How do you grip a protein surface that is greasy in one place, charged in the next, and built partly of helix and partly of strand? That is the problem posed by this site on small nuclear ribonucleoprotein E, one of the Sm proteins of the spliceosome. A binder has to cover hydrophobic side chains without leaving the polar groups among them buried and unpaired.

The target sequence: MAYRGQGQKVQKVMVQPINLIFRYLQNRSRIRVWLYEQVNMRTEGSIIGFDECMNLVLDDAEEIHSKTKSRKQLGRIMLKGDNITLLQSVSN

The starting binder, a 116-residue nanobody (VHH): QLQLVESGGGLVQAGGSLRLSCTASGSTYNMGWFRQGPGKEREFVAYIFARRGTIYYADSVKGRFTISRDNAKNTLYLQMNSLKSEDTAVYYCAADLGPIVPLGVWGKGTRVTVSS

A model of the two together, with the target as the first chain:
């Protein structure tokens, strides 16, 4: 299950319930992340950390093109929380 | 090795209050409270960030529970007011080992039972 923030004309704010982040951490879930700046692509990875600004650290991260389904390995990355629009578990 | 010890659990009537404590054996980063009710998965309750003191609560406890921290005593607190039977659980203290190692240390828990 994923939550979305309310968008604004000047500034977009994405609010994620912190309980979902902790659930993903506890279950070692691989997650799918959609970013405001990424049209037709999404990022997947295992969440291993976060900070006070809800920036996320993903391990074994991949970039997936939506149409072609091609995958590019990114390794360990940090995603800025302000750019995240949606989180969801990759599993069923 | 960092250790966390919870205390303050017990039996309390619905509508009552209880204060939990968690003492760390050394310096910690962010800390939080989690709980596991009978037959349920462990769930988030409250979390406090070390640097700016930003606090988050689970929706189910907002307005009733207050997390706080005394860095001089290496102690985390959870003030629980207006307790409900749904709050019955083992409460765990957890701490981050570093900026990107969340919830690396857990206490053994303290039991809270809320009777009607």
């Amino acid at each position: 299950m994923a939550y979305r923030g309310q968008g604004q004309k000047v500034q977009k704010v994405m609010v994620q319930p912190i309980n979902l982040i902790f659930r993903y951490l506890q279950n070692r879930s691989r997650i799918r992340v959609w970013l405001y700046e990424q049209v037709n692509m999404r990022t997947e990875g295992s969440i291993i950390g976060f900070d006070e600004c809800m920036n996320l650290v993903l391990d074994d991260a991949e970039e997936i093109h939506s149409k072609t389904k091609s995958r590019k390995q990114l390794g360990r990355i940090m995603l800025k929380g302000d750019n995240i629009t949606l989180l969801q578990s990759v599993s069923n | 090795q960092l250790q966390l010890v919870e205390s303050g659990g017990g039996l309390v009537q619905a509508g009552g209050s209880l204060r939990l404590s968690c003492t760390a054996s050394g310096s910690t980063y962010n800390m939080g409270w989690f709980r596991q009710g009978p037959g349920k998965e462990r769930e988030f309750v409250a979390y406090i960030f070390a640097r700016r003191g930003t606090i988050y609560y689970a929706d189910s406890v907002k307005g009733r529970f207050t997390i706080s921290r005394d860095n001089a005593k290496n102690t985390l607190y959870l003030q629980m007011n207006s307790l409900k039977s749904e709050d019955t659980a083992v409460y765990y203290c957890a701490a981050d080992l570093g900026p990107i190692v969340p919830l690396g240390v857990w206490g053994k828990g303290t039991r809270v039972t809320v009777s009607s």

Every structure here is predicted, and every effect on binding is computed from those models rather than measured. Residues are numbered sequentially along each chain, not by an antibody scheme.

In the starting model, the binder's F34, F44, Y47 and L103 gather around F22 on the target helix. Binder F49, R52 and T54 meet the target's E52, while binder P102 rests against target L25, I48 and G49. Each trial changes the baseline, meaning the best design so far, and is compared with it.

The first trial evaluates D to P at position 96 with P to N at position 102, and the result is predicted to bind about as tightly as the baseline. Position 96 has no steady contact with the target as either residue. The new N102 only grazes target L25 and I48, where proline sat snugly, and binder L103 loses touch with target F22. The thinner packing has no evident net cost, but the pair is not kept.

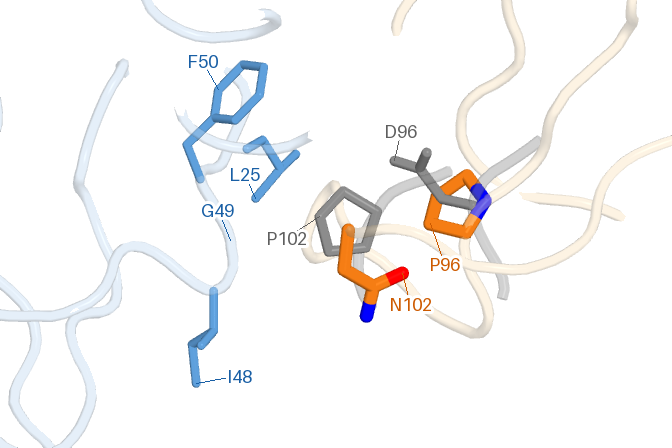
P to N at position 102 and D to P at position 96, with old side chains in gray, new ones in orange, and target L25, I48, G49 and F50 in blue. Only one of the repeated predictions is pictured each time, with dashes for its possible hydrogen bonds; the discussion ignores those that don't recur across predictions.

The predicted outcome for P to N at position 102 with L to V at position 103 is a gain over the baseline. N102 brushes target L25, R28 and I48, and the smaller V103 keeps leucine's contact with target F22. Elsewhere, binder V101 comes up against F22, while binder F49 leaves target F50. Removing proline's rigid ring may let the loop settle differently, though this trial cannot divide the credit between the replacements. Both go into the new baseline.

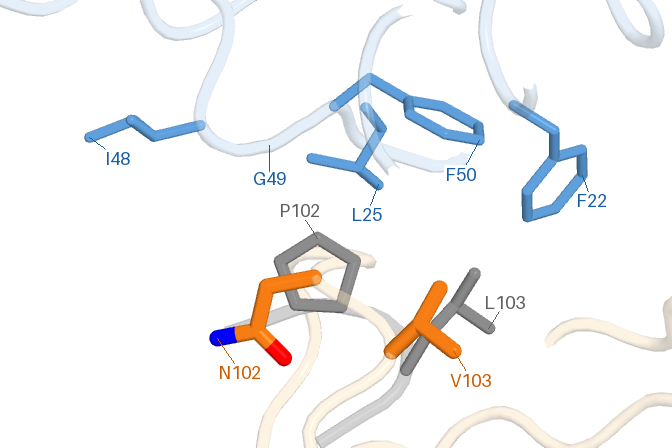
P to N at position 102 and L to V at position 103, beside target F22, L25, I48, G49 and F50.

With T to S at position 54, the design likely ranks alongside the baseline as a binder. Serine retains threonine's hydroxyl, and the hydrogen bonding and packing with target E52 survive, so the methyl group seems dispensable. Contacts from binder F49 to target D51 and from binder I100 to target F50 drop away with little apparent effect. T54 stays.

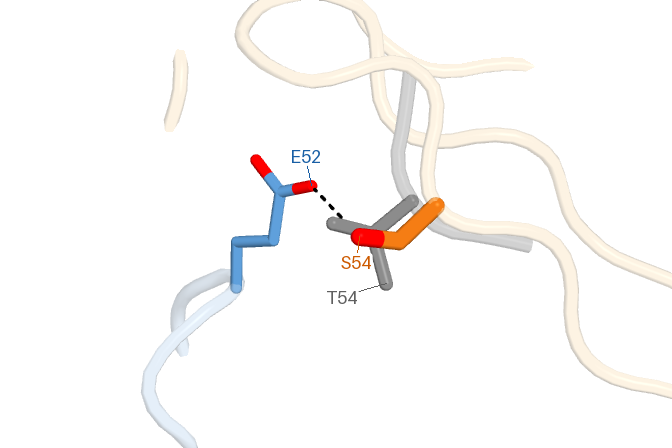
T to S at position 54, next to target E52.

Next comes R to S at position 51, which gives a binder modelled to be about as tight as the baseline. An arginine near a glutamate suggests a salt bridge, but this one hardly reaches target E52, and the same is true of serine. There is apparently little interaction to lose, and the baseline keeps R51.

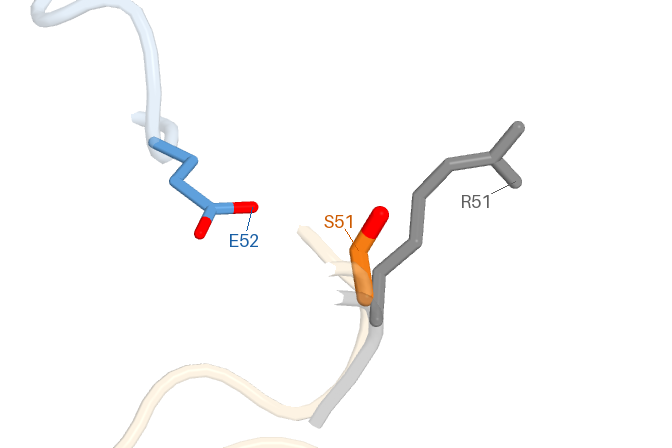
R to S at position 51 near target E52, with the old binder laid onto the new pose.

For R to Y at position 52, the computed binding outcome is a wash. Tyrosine, like arginine, lies against target E52 and makes a backbone hydrogen bond with it. That the contacts survive such a different side chain suggests they do not depend on a positive charge. The replacement is set aside.

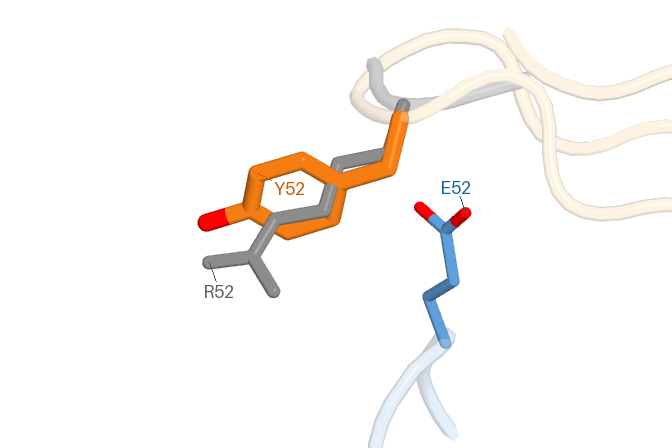
R to Y at binder position 52, beside the target's E52.

With F to L at position 49, the design likely ranks above the baseline as a binder. Phenylalanine touches target D51 and E52, whereas leucine touches only E52, and binder Y56 gains a contact with target F22. One reading is that the smaller, still hydrophobic side chain gives its neighbours room to close in on the helix. L49 is carried forward.

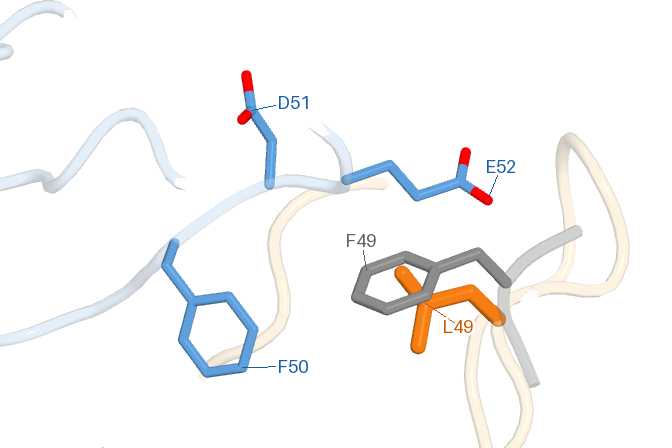
F to L at position 49, with target F50, D51 and E52.

The replacement now under evaluation is Y to W at position 56, and its predicted grip is about the same as the baseline's. The larger ring keeps tyrosine's contacts with target I18, F22 and M54 and extends to F50 and E52. Meanwhile, binder N102 loses its backbone hydrogen bond with target R28. The changes may offset each other, and tryptophan is not adopted.

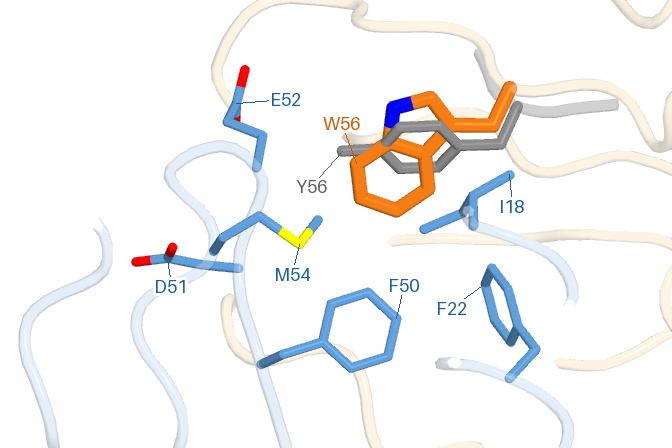
Y to W at position 56, among target I18, F22, F50, D51, E52 and M54.

Against the same baseline, Y to F at position 56 comes out roughly even in predicted binding. Without the hydroxyl, the ring still meets target I18 and F22 but no longer M54. All three aromatic residues fare alike, which suggests that the contact they share, with the hydrophobic face of the helix, is enough here. Y56 remains.

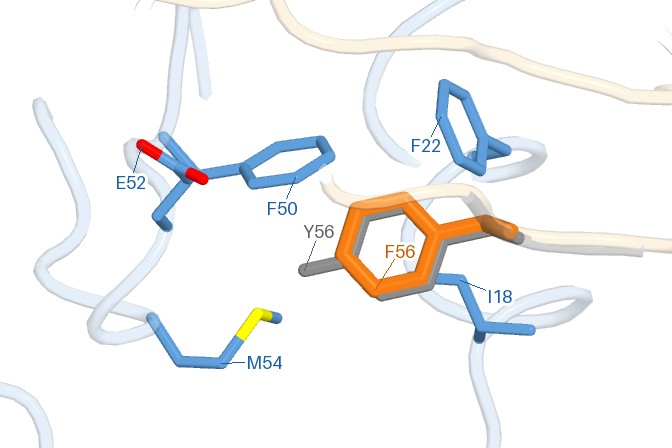
Y to F at position 56, with target I18, F22, F50, E52 and M54.

With R to E at position 52, the binder is expected to rank level with the baseline. The new glutamate makes no steady contact with the target, and binder T54 loses a hydrogen bond and its packing with the target's E52. However, binder R51 now forms a salt bridge with that same target residue, which may compensate for the charge reversal next door. The baseline keeps R52.

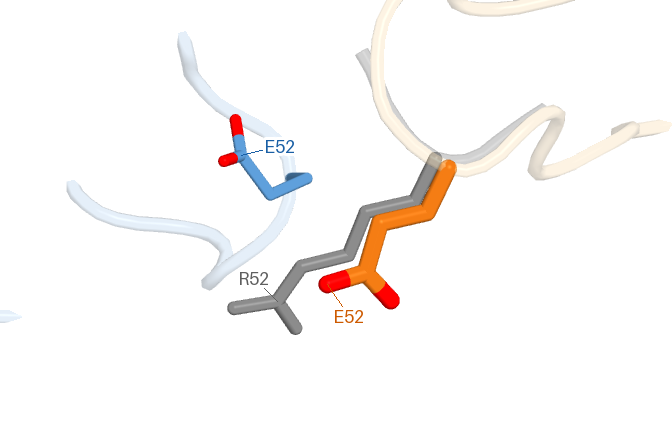
R to E at binder position 52, shown with the target's E52.

The next trial tests Y to E at position 47, and the result is predicted to be a far looser binder than the baseline. Tyrosine lies against target F22, while the glutamate variant cannot be placed on the target with confidence. There are therefore no new contacts to read, but trading an aromatic ring for a charge beside a phenylalanine plausibly removes packing and adds a group that is costly to strip of water. Y47 stays.

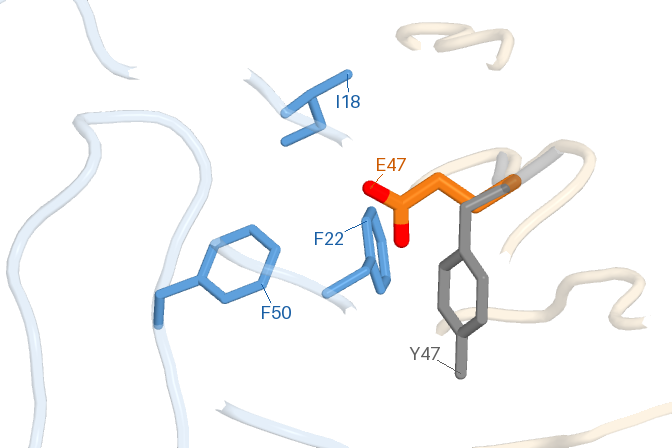
Y to E at position 47, with the variant laid onto the earlier design's pose near target I18, F22 and F50.

The modelled outcome for I to A at position 100 with V to P at position 101 is a large loss. In the baseline, I100 covers target G49 and F50, and V101 touches target F22 and F50 while forming a backbone-to-backbone hydrogen bond with F50. The variant has no reliable pose. Alanine offers less hydrophobic surface, and proline restricts the backbone and lacks an amide hydrogen, so either could be responsible. Neither is kept.

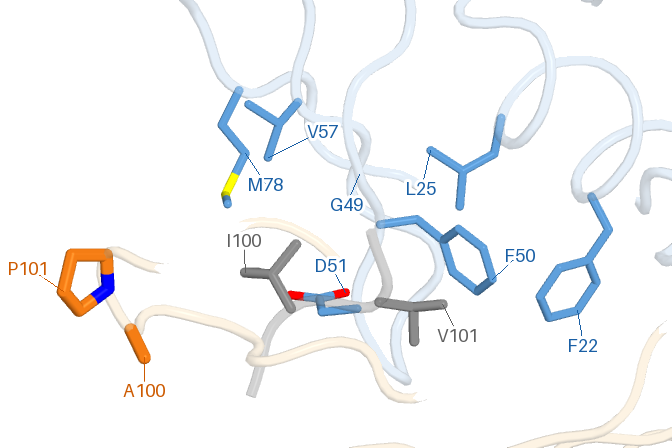
I to A at position 100 and V to P at position 101, overlaid on the earlier design's pose with target F22, L25, G49, F50, D51, V57 and M78.

With P to R at position 99 and V to T at position 101, the design likely ranks far below the baseline as a binder. Again, no trustworthy complex emerges. Threonine is close to valine in shape, but it would put a hydroxyl where V101 meets the rings of target F22 and F50. P99 has no steady target contact, yet it may help to shape the loop. The trial cannot separate these explanations, and both replacements are dropped.

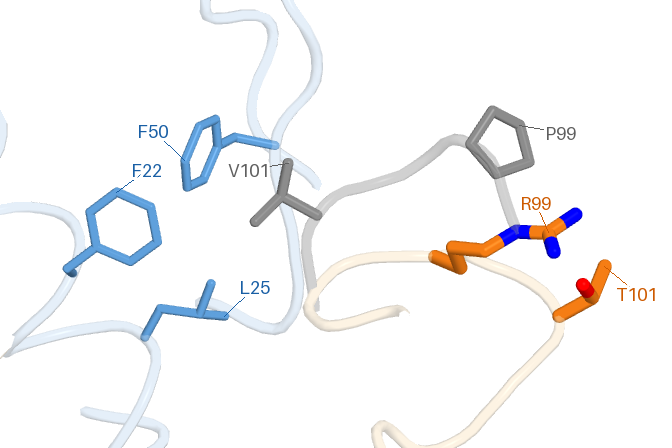
P to R at position 99 and V to T at position 101, overlaid on the earlier design's pose with target F22, L25 and F50.

Now V to L at position 103 is evaluated, and it gives a predicted tighter binder than the baseline. In the current model, valine touches target L25. The longer leucine reaches both L25 and Q26, although binder V101 gives up its contact with target F22. Better reach along the helix may explain the gain. L103 joins the baseline, restoring the starting residue, which shows why a replacement accepted as half of a pair deserves a test of its own.

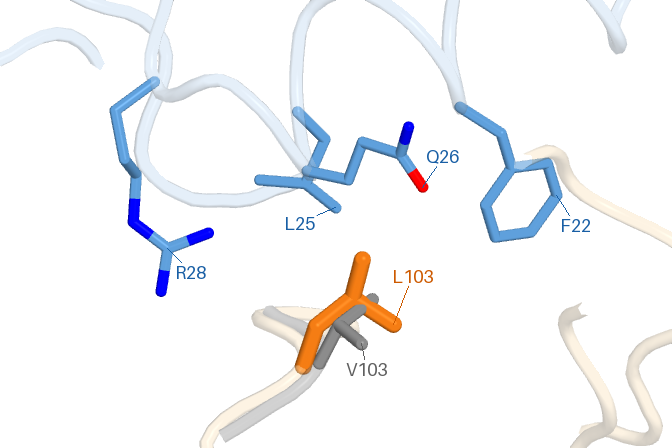
V to L at position 103, beside target F22, L25, Q26 and R28.

For Y to K at position 47 with L to A at position 103, the computed outcome is a heavy loss of binding. The baseline sets Y47 against target F22 and L103 against target L25 and Q26, whereas the variant finds no convincing placement. Both replacements remove hydrophobic surface that faces the helix. The result echoes the earlier charge at position 47, but lysine cannot be blamed alone. The baseline is unchanged.

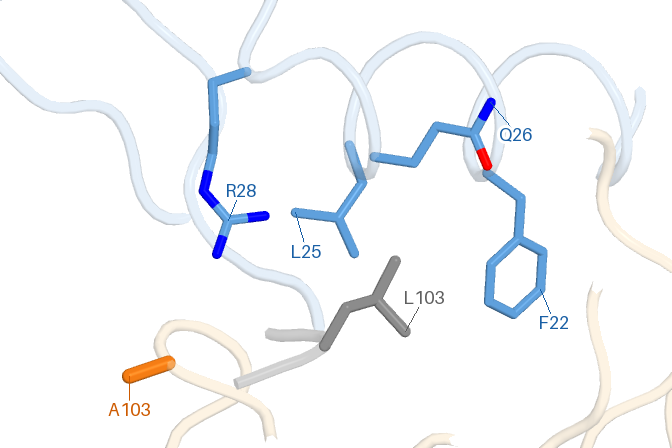
L to A at position 103, with the variant laid onto the earlier design's pose near target F22, L25, Q26 and R28.

With V to Y at position 101, the binder is expected to fall far below the baseline. Valine's packing and backbone pairing with target F50 disappear, and tyrosine instead lies against target I48 and hydrogen bonds to R76. Binder N102 now pairs with the backbone of target I48 and touches L25, and binder E41 gains a salt bridge with target R23. However, binder I100 leaves target G49, and binder Y56 leaves target M54. The bulky ring appears to shift the loop along the strand into a poorer arrangement, so V101 stays.

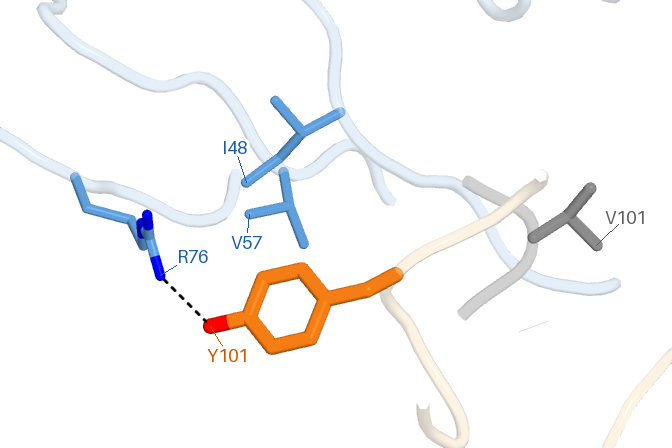
V to Y at position 101 with target I48, V57 and R76, the old binder laid onto the new pose.

The predicted outcome for V to K at position 101 with N to M at position 102 is a steep loss relative to the baseline. Lysine rests against target R28, and valine's hold on target F50 is gone. Methionine keeps a backbone hydrogen bond with R28, packs against target L25, G49 and F50, and pairs with the backbone of I48. Binder E41, Y56 and W106 pick up target R23, F50 and Q26 respectively, while binder I100 again loses G49. As with tyrosine, the new contacts seem unable to make up for a displaced loop. Neither replacement is kept.

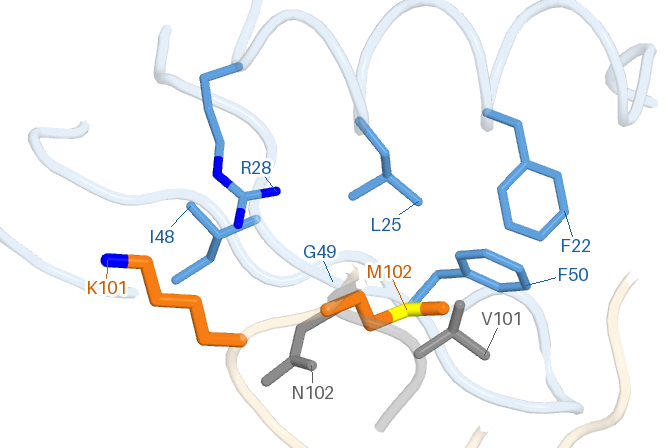
V to K at position 101 and N to M at position 102, with target F22, L25, R28, I48, G49 and F50.

The best design overall differs from the start by F to L at position 49 and P to N at position 102. It is predicted to bind far better than the starting nanobody, and its interface is modelled with confidence.

Its sequence: QLQLVESGGGLVQAGGSLRLSCTASGSTYNMGWFRQGPGKEREFVAYILARRGTIYYADSVKGRFTISRDNAKNTLYLQMNSLKSEDTAVYYCAADLGPIVNLGVWGKGTRVTVSS

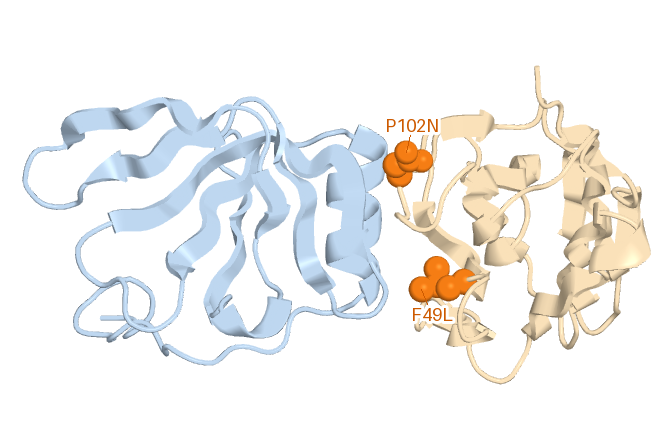
The whole final complex, with the target in pale blue, the binder in pale orange, and the side chains that differ from the start as orange spheres.

So what does this target want? The predictions favor a binder loop that lies along the target strand, with hydrophobic I100 over target G49 and F50 and a compact, nonpolar V101 paired with the backbone of F50. Every variant that replaces this valine fares far worse, although only tyrosine is tested alone. Next to it, the favored design has N102 hydrogen bonding with target R28. Against the helix, the predictions favor aromatic cover for target F22, supplied by binder F34, F44, Y47 and Y56, and leucine over valine at position 103 to reach target L25 and Q26.

Near the target's E52, leucine is preferred to phenylalanine at binder position 49. Positions 51, 52 and 54 tolerate the replacements tried, and position 56 accepts tyrosine, phenylalanine or tryptophan. The models argue against a charge at position 47, against bulky, polar or backbone-restricting residues at position 101, and against extra contacts that come at the price of the pairing with target F50.